Interviewer: The target is alanine aminotransferase from Bilateria: MREESYELYKQERLTVVNRLKEKADLVSRLFNSVEGVQCNAVMGAMYAFPRIEIPKKAIEHAKSKNMAPDAFYCFQLLEKTGICVVPGSGFKQRPGTHHLRTTILPPVDQMKDMVEKFRTFHMSFLREWK

The starting antibody Fv is: VH: EVQLVQSGAEVKKPGESLKISCKGSGYTSGSYRTAWVRQMPGKGLEWMGMIAPNYDTERYSPSFQGQVTISADKSITTAYLQWSSLKASDTAMYYCARSDKNEGYALDYWGQGTLVTVSS VL: DIVMTQTPLSSPVTLGQPASISCRSSQSLEDFDGVDELSWLQQRPGQPPRLLIYKVSNRVSGVPDRFSGSGAGTDFTLKISRVEAEDVGVYYCMQTVDDPGTFGGGTKVEIK

Backbone model:
């Protein structure tokens, strides 16, 4: 391998890492702009982990169906928008908190579109269950 | 500017009820929560509970569950702490504080405190 | 409940010298996303508490840079590089990984 080819390979890797960092920052800002959603910047993972507020009535309804509240939320999100995320209840999370896990690998435009659909759903969900 | 203004000091007798208030200004009550914190004379801070009024959710620390009621009126950005029957051991300073999602739900702004004195 | 243990209980310090306050939690303070949700509060005599540092090491606007926080998991430290007279008061660590959170027992900083 020529030395020039190796240096170009290194430059391309750095560019990819920088783009992932920029996307993680963008996605966390987009989620943080949604009422009742808090999202820390991703620490080198290819995921975002928004924490969501779930209204009391939705929590009670999920319990009556023997479902975790964030699992109920995720099923409603999938049914109404087609957005597929993993509920935090399937992972180690603190009692009384609710989280989602979603990939940030799609292109920036697709991530922006996804978060806008999420925002619309989230606001409708809050209105329905408050 | 963000402010939390609490109702004035109270002098009560054991067995009486009490409701104290915490009015916020300079922010909307969207993703913000309000915490209530007790400080007994000469002692440290004790987190009593918190309320997220836009979601109708409230949570209590175990030692305060069933001892007090935390409520809110989001239309006037006001949180309340109430006792149905005060005890002398409830004599303390009571603070409210705002919990901000952007700071990991840390308590970023505090009220001036409400001194509650319960004595015969 | 996550128990927060602070040491020392009292830290008398010569003006201009450093102070170091330790906070140990009974459980990891890492949230679901791997971020430690540990904060530091200052309560000056006769005043309500005020937030100094959140998420271990982030200073709130207006807090002097002589205050710094460090640590991870269950062991955290607040340092004051050069104690000034205005730093007298009680310092509390606070975790917000649980809902609601808990406080440490407090550390009194005073000038000797």
């Amino acid at each position: 391998m020529r030395e020039e080819s190796y240096e170009l390979y290194k430059q391309e890797r750095l560019t990819v890492v920088n783009r992932l960092k920029e996307k993680a920052d963008l996605v966390s800002r987009l989620f943080n702009s949604v009422e009742g959603v808090q999202c820390n910047a991703v620490m080198g993972a290819m995921y975002a982990f928004p924490r969501i507020e779930i209204p009391k009535k939705a929590i009670e309804h999920a319990k009556s169906k023997n479902m975790a509240p964030d699992a109920f939320y995720c099923f409603q999100l999938l049914e109404k928008t087609g957005i597929c995320v993993v509920p935090g209840s399937g992972f180690k999370q603190r009692p009384g908190t609710h989280h989602l896990r979603t990939t940030i690998l799609p292109p920036v435009d697709q991530m922006k579109d996804m978060v806008e659909k999420f925002r619309t759903f989230h606001m409708s969900f809050l209105r329905e269950w408050k | 500017e963000v402010q939390l203004v609490q109702s004035g000091a109270e002098v009560k007798k054991p067995g009486e009820s009490l409701k104290i208030s915490c009015k916020g200004s300079g922010y909307t009550s969207g993703s913000y929560r309000t915490a209530w914190v007790r400080q007994m004379p000469g002692k440290g801070l004790e987190w009593m509970g918190m309320i997220a009024p836009n979601y109708d959710t409230e949570r209590y620390s175990p030692s305060f569950q069933g001892q007090v009621t935390i409520s809110a009126d989001k239309s006037i950005t006001t949180a309340y702490l109430q006792w149905s029957s005060l005890k002398a051991s409830d004599t303390a300073m009571y603070y409210c504080a705002r919990s901000d999602k952007n700071e990991g739900y840390a308590l970023d702004y505090w009220g001036q405190g409400t001194l509650v004195t319960v004595s015969s | 409940d996550i128990v927060m243990t602070q040491t020392p209980l009292s830290s008398p310090v010569t003006l201009g010298q450093p102070a170091s306050i330790s906070c140990r939690s009974s459980q990891s303070l890492e949230d679901f996303d791997g971020v430690d949700e540990l904060s530091w509060l200052q309560q000056r005599p006769g005043q309500p508490p005020r937030l100094l540092i959140y998420k271990v090491s982030n200073r709130v606007s207006g807090v002097p840079d002589r205050f710094s926080g460090s640590g991870a998991g269950t062991d955290f430290t607040l340092k004051i590089s050069r104690v000034e007279a205005e730093d007298v008061g009680v310092y509390y660590c606070m975790q917000t990984v649980d809902d609601p959170g808990t406080f440490g027992g407090g550390t009194k900083v005073e000038i000797k």

Designer: Every structure and binding outcome discussed here is a computational prediction, not a measurement.

Interviewer: Numbering each chain sequentially, what happens with VH Gly30Ala in CDR-H1 and VH Arg59Glu in CDR-H2?

Designer: Predicted affinity decreases sharply. In the starting design, VH Gly30 only grazes target Glu35, as VH Arg59 does target Gly96. The variant has no reliable bound structure, and such slight contacts don't explain the loss. The starting design remains the current lead.

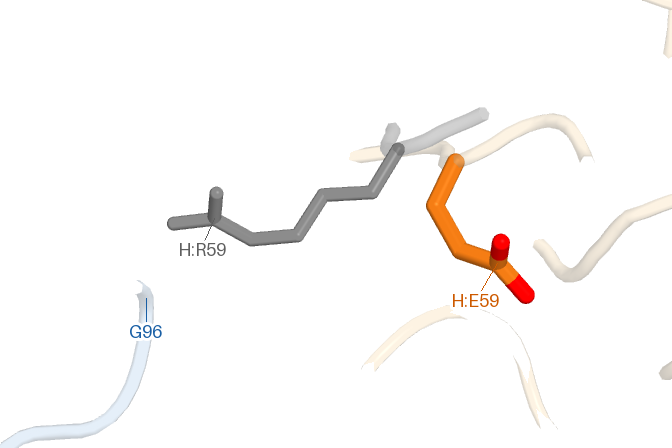
VH Arg59Glu near target Gly96, with the old side chain in gray, the new one in orange and the target in blue. These views use one predicted model apiece and draw its polar contacts as dashes; only those that persist from model to model count as bonds in the text.

Interviewer: What about VH Arg33Ser in CDR-H1 with VH Lys101Tyr in CDR-H3?

Designer: That is a much poorer predicted binder. In the current lead, VH Arg33 forms a salt bridge with target Glu53, although it also lies near the like-charged target Arg51. VH Lys101 hydrogen bonds to the backbone of target Asn32, Val34 and Val37. The variant's placement is uncertain, but serine cannot make a salt bridge and tyrosine cannot donate three hydrogen bonds from its hydroxyl, so either replacement could be costly.

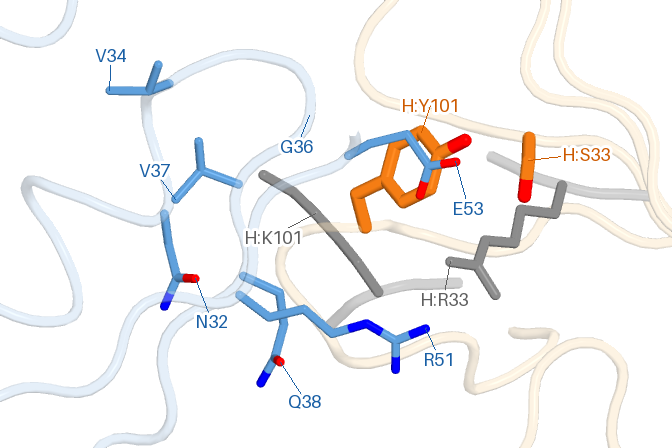
VH Lys101Tyr and Arg33Ser with target Asn32, Val34, Val37, Arg51 and Glu53.

Interviewer: And VH Asp56Lys in CDR-H2, paired with VL Val97Glu in CDR-L3?

Designer: Predicted affinity is far lower. VH Asp56 sits just within reach of target Lys56 and Lys130, while VL Val97 rests against target Arg94. No dependable complex emerges for the variant. A lysine facing two lysines may be repelled, though losing the valine's packing could matter too.

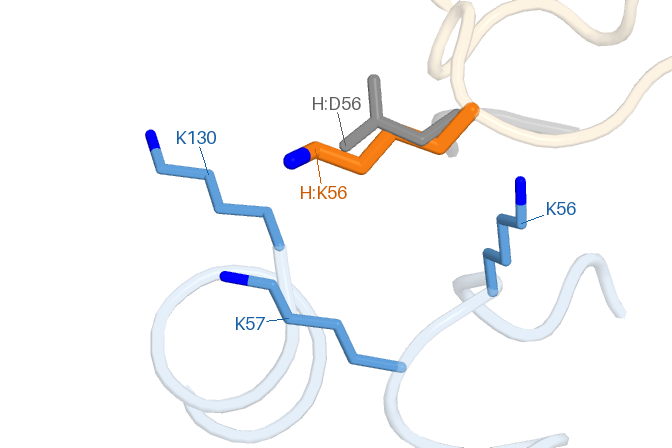
VH Asp56Lys, overlaid on the current lead's pose, near target Lys56, Lys57 and Lys130.

Interviewer: How do VH Ser31Phe in CDR-H1 and VH Tyr55Gln in CDR-H2 fare?

Designer: Predicted affinity decreases greatly. Both original residues hydrogen bond to the backbone of target Gly36, and VH Tyr55 also lies against target Glu53, Pro55 and Leu126. The new contacts cannot be assigned. Glutamine may cover that surface less well than a ring, or phenylalanine may crowd the serine's site.

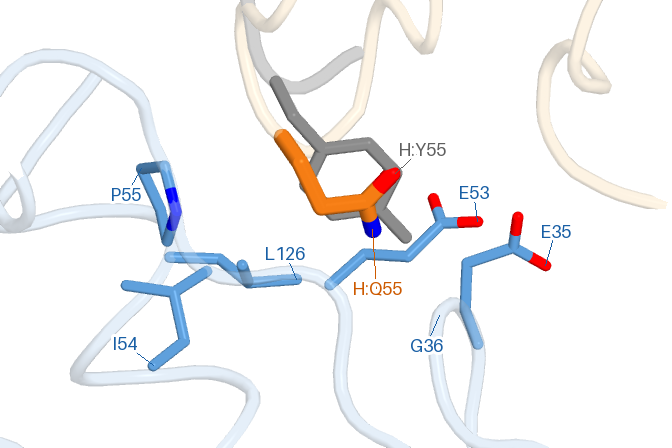
VH Tyr55Gln with target Gly36, Glu53, Pro55 and Leu126.

Interviewer: What does VL Asp99Tyr, in CDR-L3, do alone?

Designer: It gives a far poorer predicted binder. The aspartate forms a salt bridge with target Arg51, and with tyrosine the antibody finds no well-defined position. Since this is a single replacement, it suggests that a small, negatively charged side chain matters here.

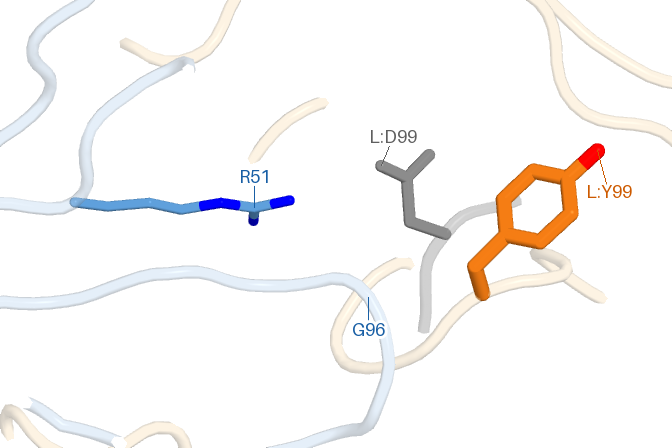
VL Asp99Tyr, superimposed on the current lead's pose, beside target Arg51 and Gly96.

Interviewer: What comes of VH Gly30His with VH Ser31Tyr, both in CDR-H1?

Designer: Predicted affinity is much lower. The original small residues lie by target Glu35 and Gly36, where the serine makes its hydrogen bond. The variant's binding mode is unresolved. Together with the earlier replacements here, this hints that the loop tolerates little extra bulk, though neither position is changed alone.

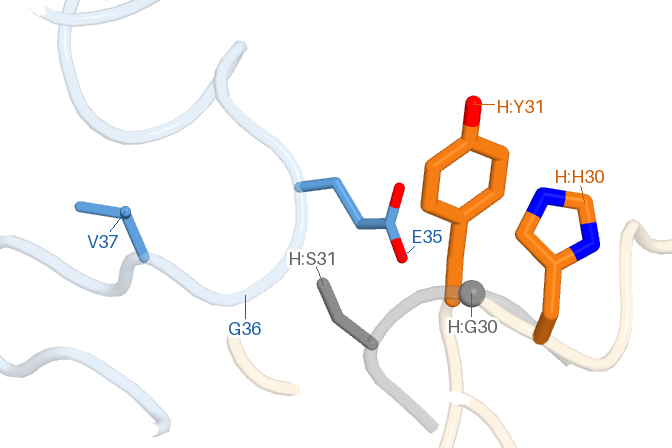
VH Ser31Tyr and Gly30His beside target Glu35, Gly36 and Val37.

Interviewer: How about VH Glu58Asp in CDR-H2 and VL Asp33Thr in CDR-L1?

Designer: There is a large decrease in predicted affinity. VH Glu58 makes a salt bridge with target Lys56, while VL Asp33 hydrogen bonds to target Asn40 and touches target Phe49. Without a trustworthy structure for the variant, I can only infer that the shorter acid may reach poorly, or that threonine's branch near the backbone may fit badly.

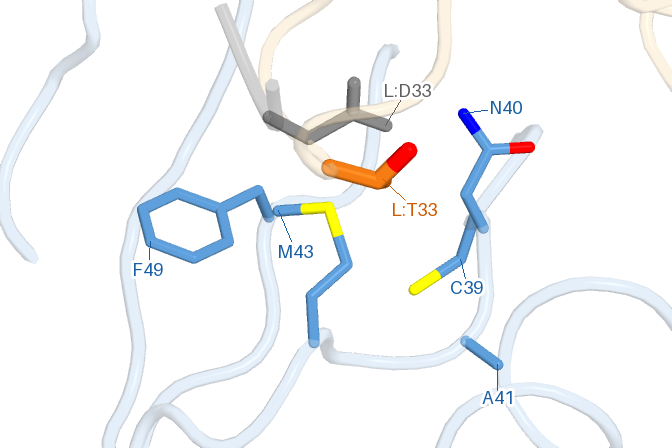
VL Asp33Thr, laid over the current lead's pose, with target Asn40, Met43 and Phe49.

Interviewer: And VL Asp98Tyr by itself, in CDR-L3?

Designer: The variant is a much poorer predicted binder. The aspartate only brushes target Arg94, and the tyrosine's position is uncertain, so direct contacts don't account for this. Lost charge attraction or an altered loop shape might.

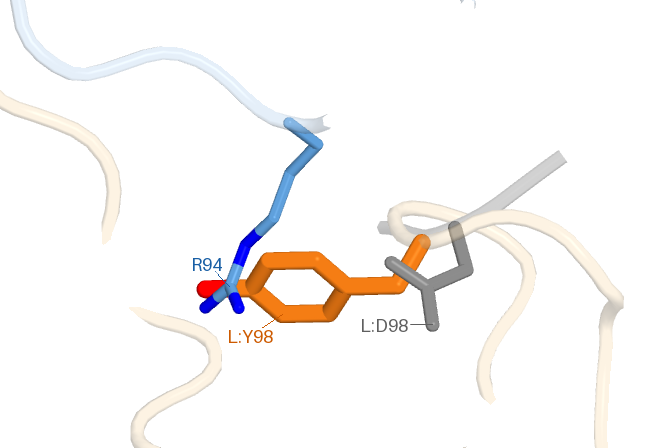
VL Asp98Tyr, overlaid on the current lead's pose, near target Arg94.

Interviewer: What happens with VL Glu30Leu and VL Asp33Asn, both in CDR-L1?

Designer: Predicted affinity increases, and this variant becomes the current lead. VL Glu30 has only marginal contact with target Arg94, and the leucine has no consistent partner. VL Asn33 gives up the aspartate's hydrogen bond to target Asn40, but nestles against target Asn40, Val42 and Phe49. It hydrogen bonds to the backbone of target Phe49, and its own backbone bonds to that of target Met43. An amide can donate a hydrogen bond where a carboxylate cannot, which may suit this site.

Elsewhere, hydrogen bonds appear from VH Lys101 to target Gln38, VH Asn102 to target Asn32 and VL Asp31 to target Asn40, while VH Ser31 loses its bond to target Gly36. The two replacements' contributions cannot be separated.

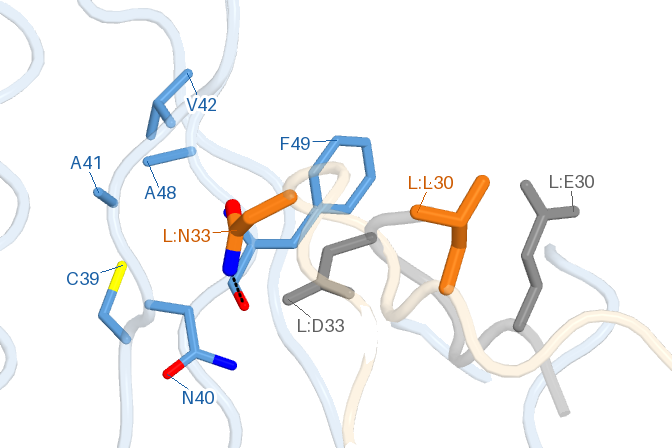
VL Asp33Asn and Glu30Leu with target Asn40, Val42 and Phe49.

Interviewer: With those carried forward, what about VH Ser29Phe in CDR-H1 and VL Phe32Leu in CDR-L1?

Designer: Predicted affinity is higher, so both join the current lead. Neither residue at VH position 29 keeps contact with the target. VL Phe32 lies against target Phe49, Phe91, Lys92, Gln93 and His99, of which leucine retains Phe49, Gln93 and His99. The newly gained hydrogen bonds from VH Lys101 and Asn102 disappear, as does one from VL Ser28 to target Arg94. The contacts leave this improvement unexplained.

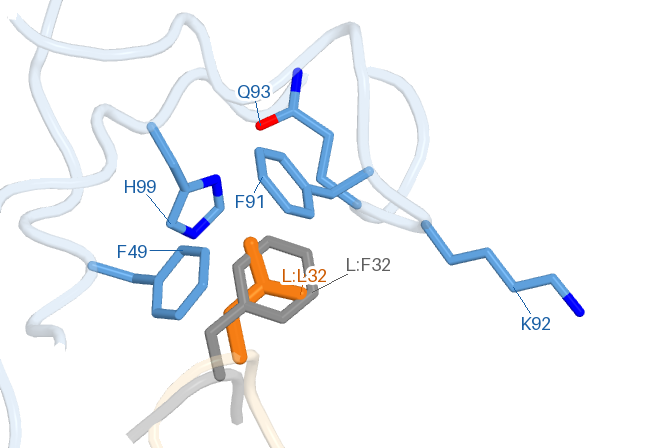
VL Phe32Leu among target Phe49, Phe91, Lys92, Gln93 and His99.

Interviewer: How does VH Tyr55Arg in CDR-H2 do alongside VL Lys55Arg in CDR-L2?

Designer: Predicted affinity decreases steeply. In the current lead, VH Tyr55 hydrogen bonds to target Glu35 and the Gly36 backbone and covers target Pro55 and Leu126. VL Lys55 hydrogen bonds to target Asn40. Neither arginine can be placed reliably. Like glutamine, arginine may substitute poorly for a ring on that partly nonpolar patch, but the VL replacement could also contribute.

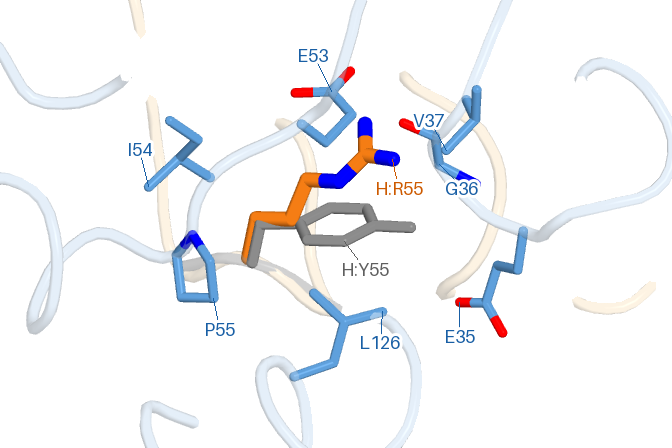
VH Tyr55Arg, superimposed on the current lead's pose, with target Glu35, Gly36, Pro55 and Leu126.

Interviewer: And VL Val97Tyr with VL Asp99His, in CDR-L3?

Designer: This is a far poorer predicted binder. The valine leans on target Arg94 and the aspartate pairs with target Arg51, whereas the variant has no convincing bound arrangement. Histidine removes the negative charge, as tyrosine does at VL position 99, so a lost salt bridge is plausible. Added bulk at VL position 97 may also count.

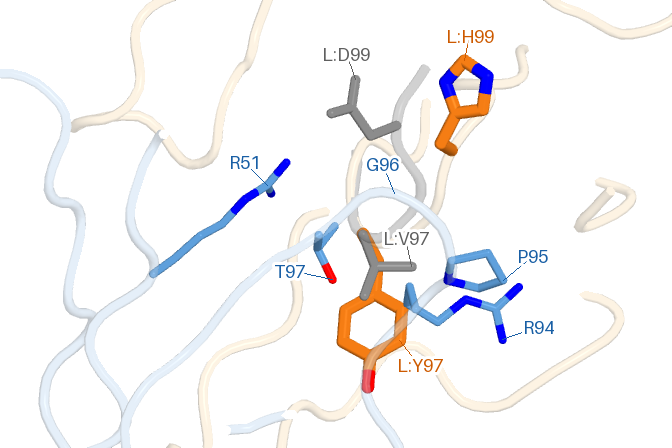
VL Val97Tyr and Asp99His, laid over the current lead's pose, near target Arg51 and Arg94.

Interviewer: What does VH Ala52Leu, in CDR-H2, do alone?

Designer: It makes a better predicted binder, which becomes the current lead. Alanine scarcely reaches target Glu53, while leucine packs against it, probably filling spare room. Nearby, VH Tyr55 gains a hydrogen bond to target His122 and loses the one to the target Gly36 backbone.

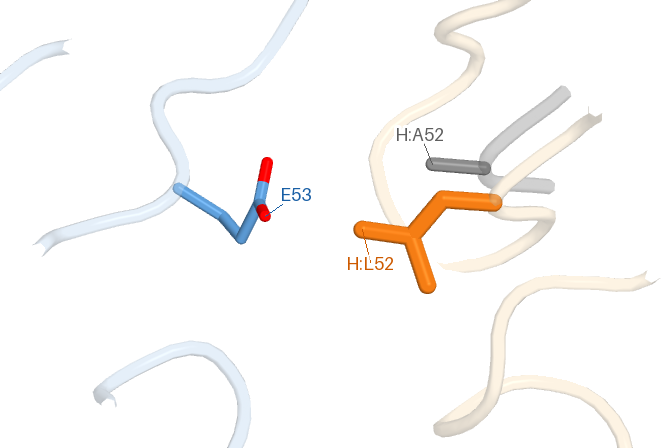
VH Ala52Leu beside target Glu53.

Interviewer: What about VH Thr57Ala in CDR-H2 with VL Asn33Val in CDR-L1?

Designer: Predicted affinity is much lower. VH Thr57 rests against target Lys56, a contact alanine loses. VL Val33 touches target Val42 and Phe49, but lacks the asparagine's packing with target Asn40 and its hydrogen bond to the target Phe49 backbone. This fits a preference for an amide there, although the missing threonine may share responsibility.

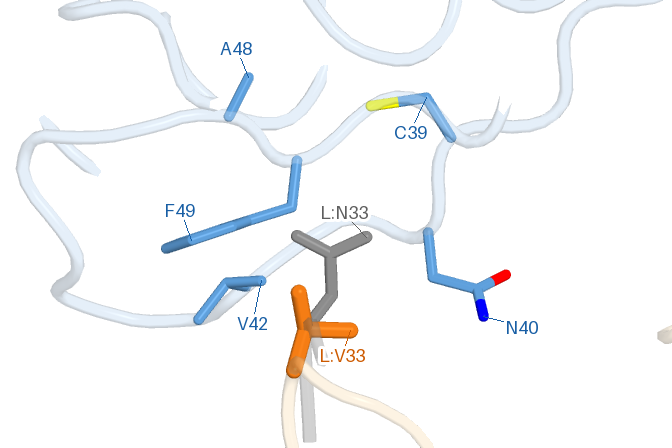
VL Asn33Val with target Asn40, Val42 and Phe49.

Interviewer: And VH Tyr105Val in CDR-H3 with VL Ser28His in CDR-L1?

Designer: Predicted affinity decreases by a wide margin. VH Tyr105 lies against target Gln38 and Arg51, while VL Ser28 has no lasting target contact in the current lead. The variant's contacts are too uncertain to describe. Valine may be too short to replace the ring, but an effect of the histidine cannot be excluded.

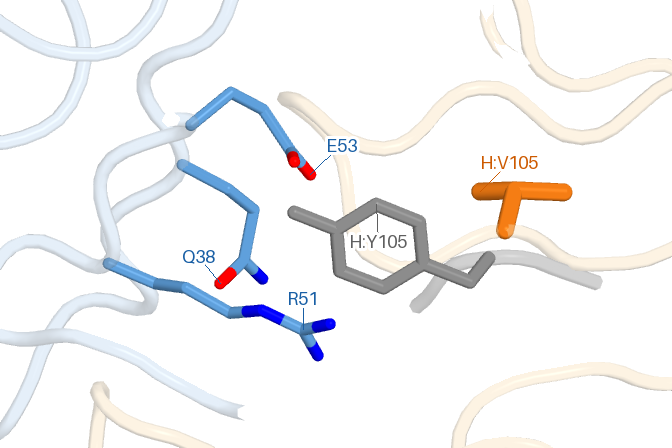
VH Tyr105Val, overlaid on the current lead's pose, near target Gln38, Arg51 and Glu53.

Interviewer: Which variant ranks highest overall?

Designer: The one combining VH Ser29Phe and Ala52Leu with VL Glu30Leu, Phe32Leu and Asp33Asn. Its predicted affinity is far higher than the starting design's, and its interface is modelled with confidence.

Its sequence is: VH: EVQLVQSGAEVKKPGESLKISCKGSGYTFGSYRTAWVRQMPGKGLEWMGMILPNYDTERYSPSFQGQVTISADKSITTAYLQWSSLKASDTAMYYCARSDKNEGYALDYWGQGTLVTVSS VL: DIVMTQTPLSSPVTLGQPASISCRSSQSLLDLNGVDELSWLQQRPGQPPRLLIYKVSNRVSGVPDRFSGSGAGTDFTLKISRVEAEDVGVYYCMQTVDDPGTFGGGTKVEIK

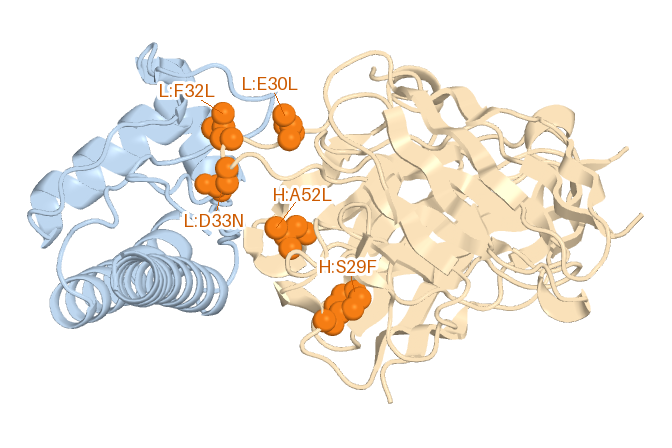
The whole final complex, with the target in pale blue, the binder in pale orange and side chains that differ from the start as orange spheres.

Interviewer: So what does this target want from a binder?

Designer: The predictions favor complementary charges: VL Asp99 for target Arg51, VH Glu58 for target Lys56 and VH Arg33 for target Glu53. They favor hydrogen bond donors facing the target's backbone, with VH Lys101 at target Asn32, Val34 and Val37, and VL Asn33 at target Phe49. Packing comes from aromatic VH Tyr55 and Tyr105, and from nonpolar VH Leu52 on target Glu53, VL Leu32 on target Phe49 and VL Val97 on target Arg94.

Single replacements give the clearest support to leucine at VH 52 and to aspartate over tyrosine at VL 98 and 99. More tentatively, the paired replacements argue against enlarging VH 30 and 31, putting a positive charge at VH 56, removing the rings at VH 55 and 105, or placing threonine or valine at VL 33.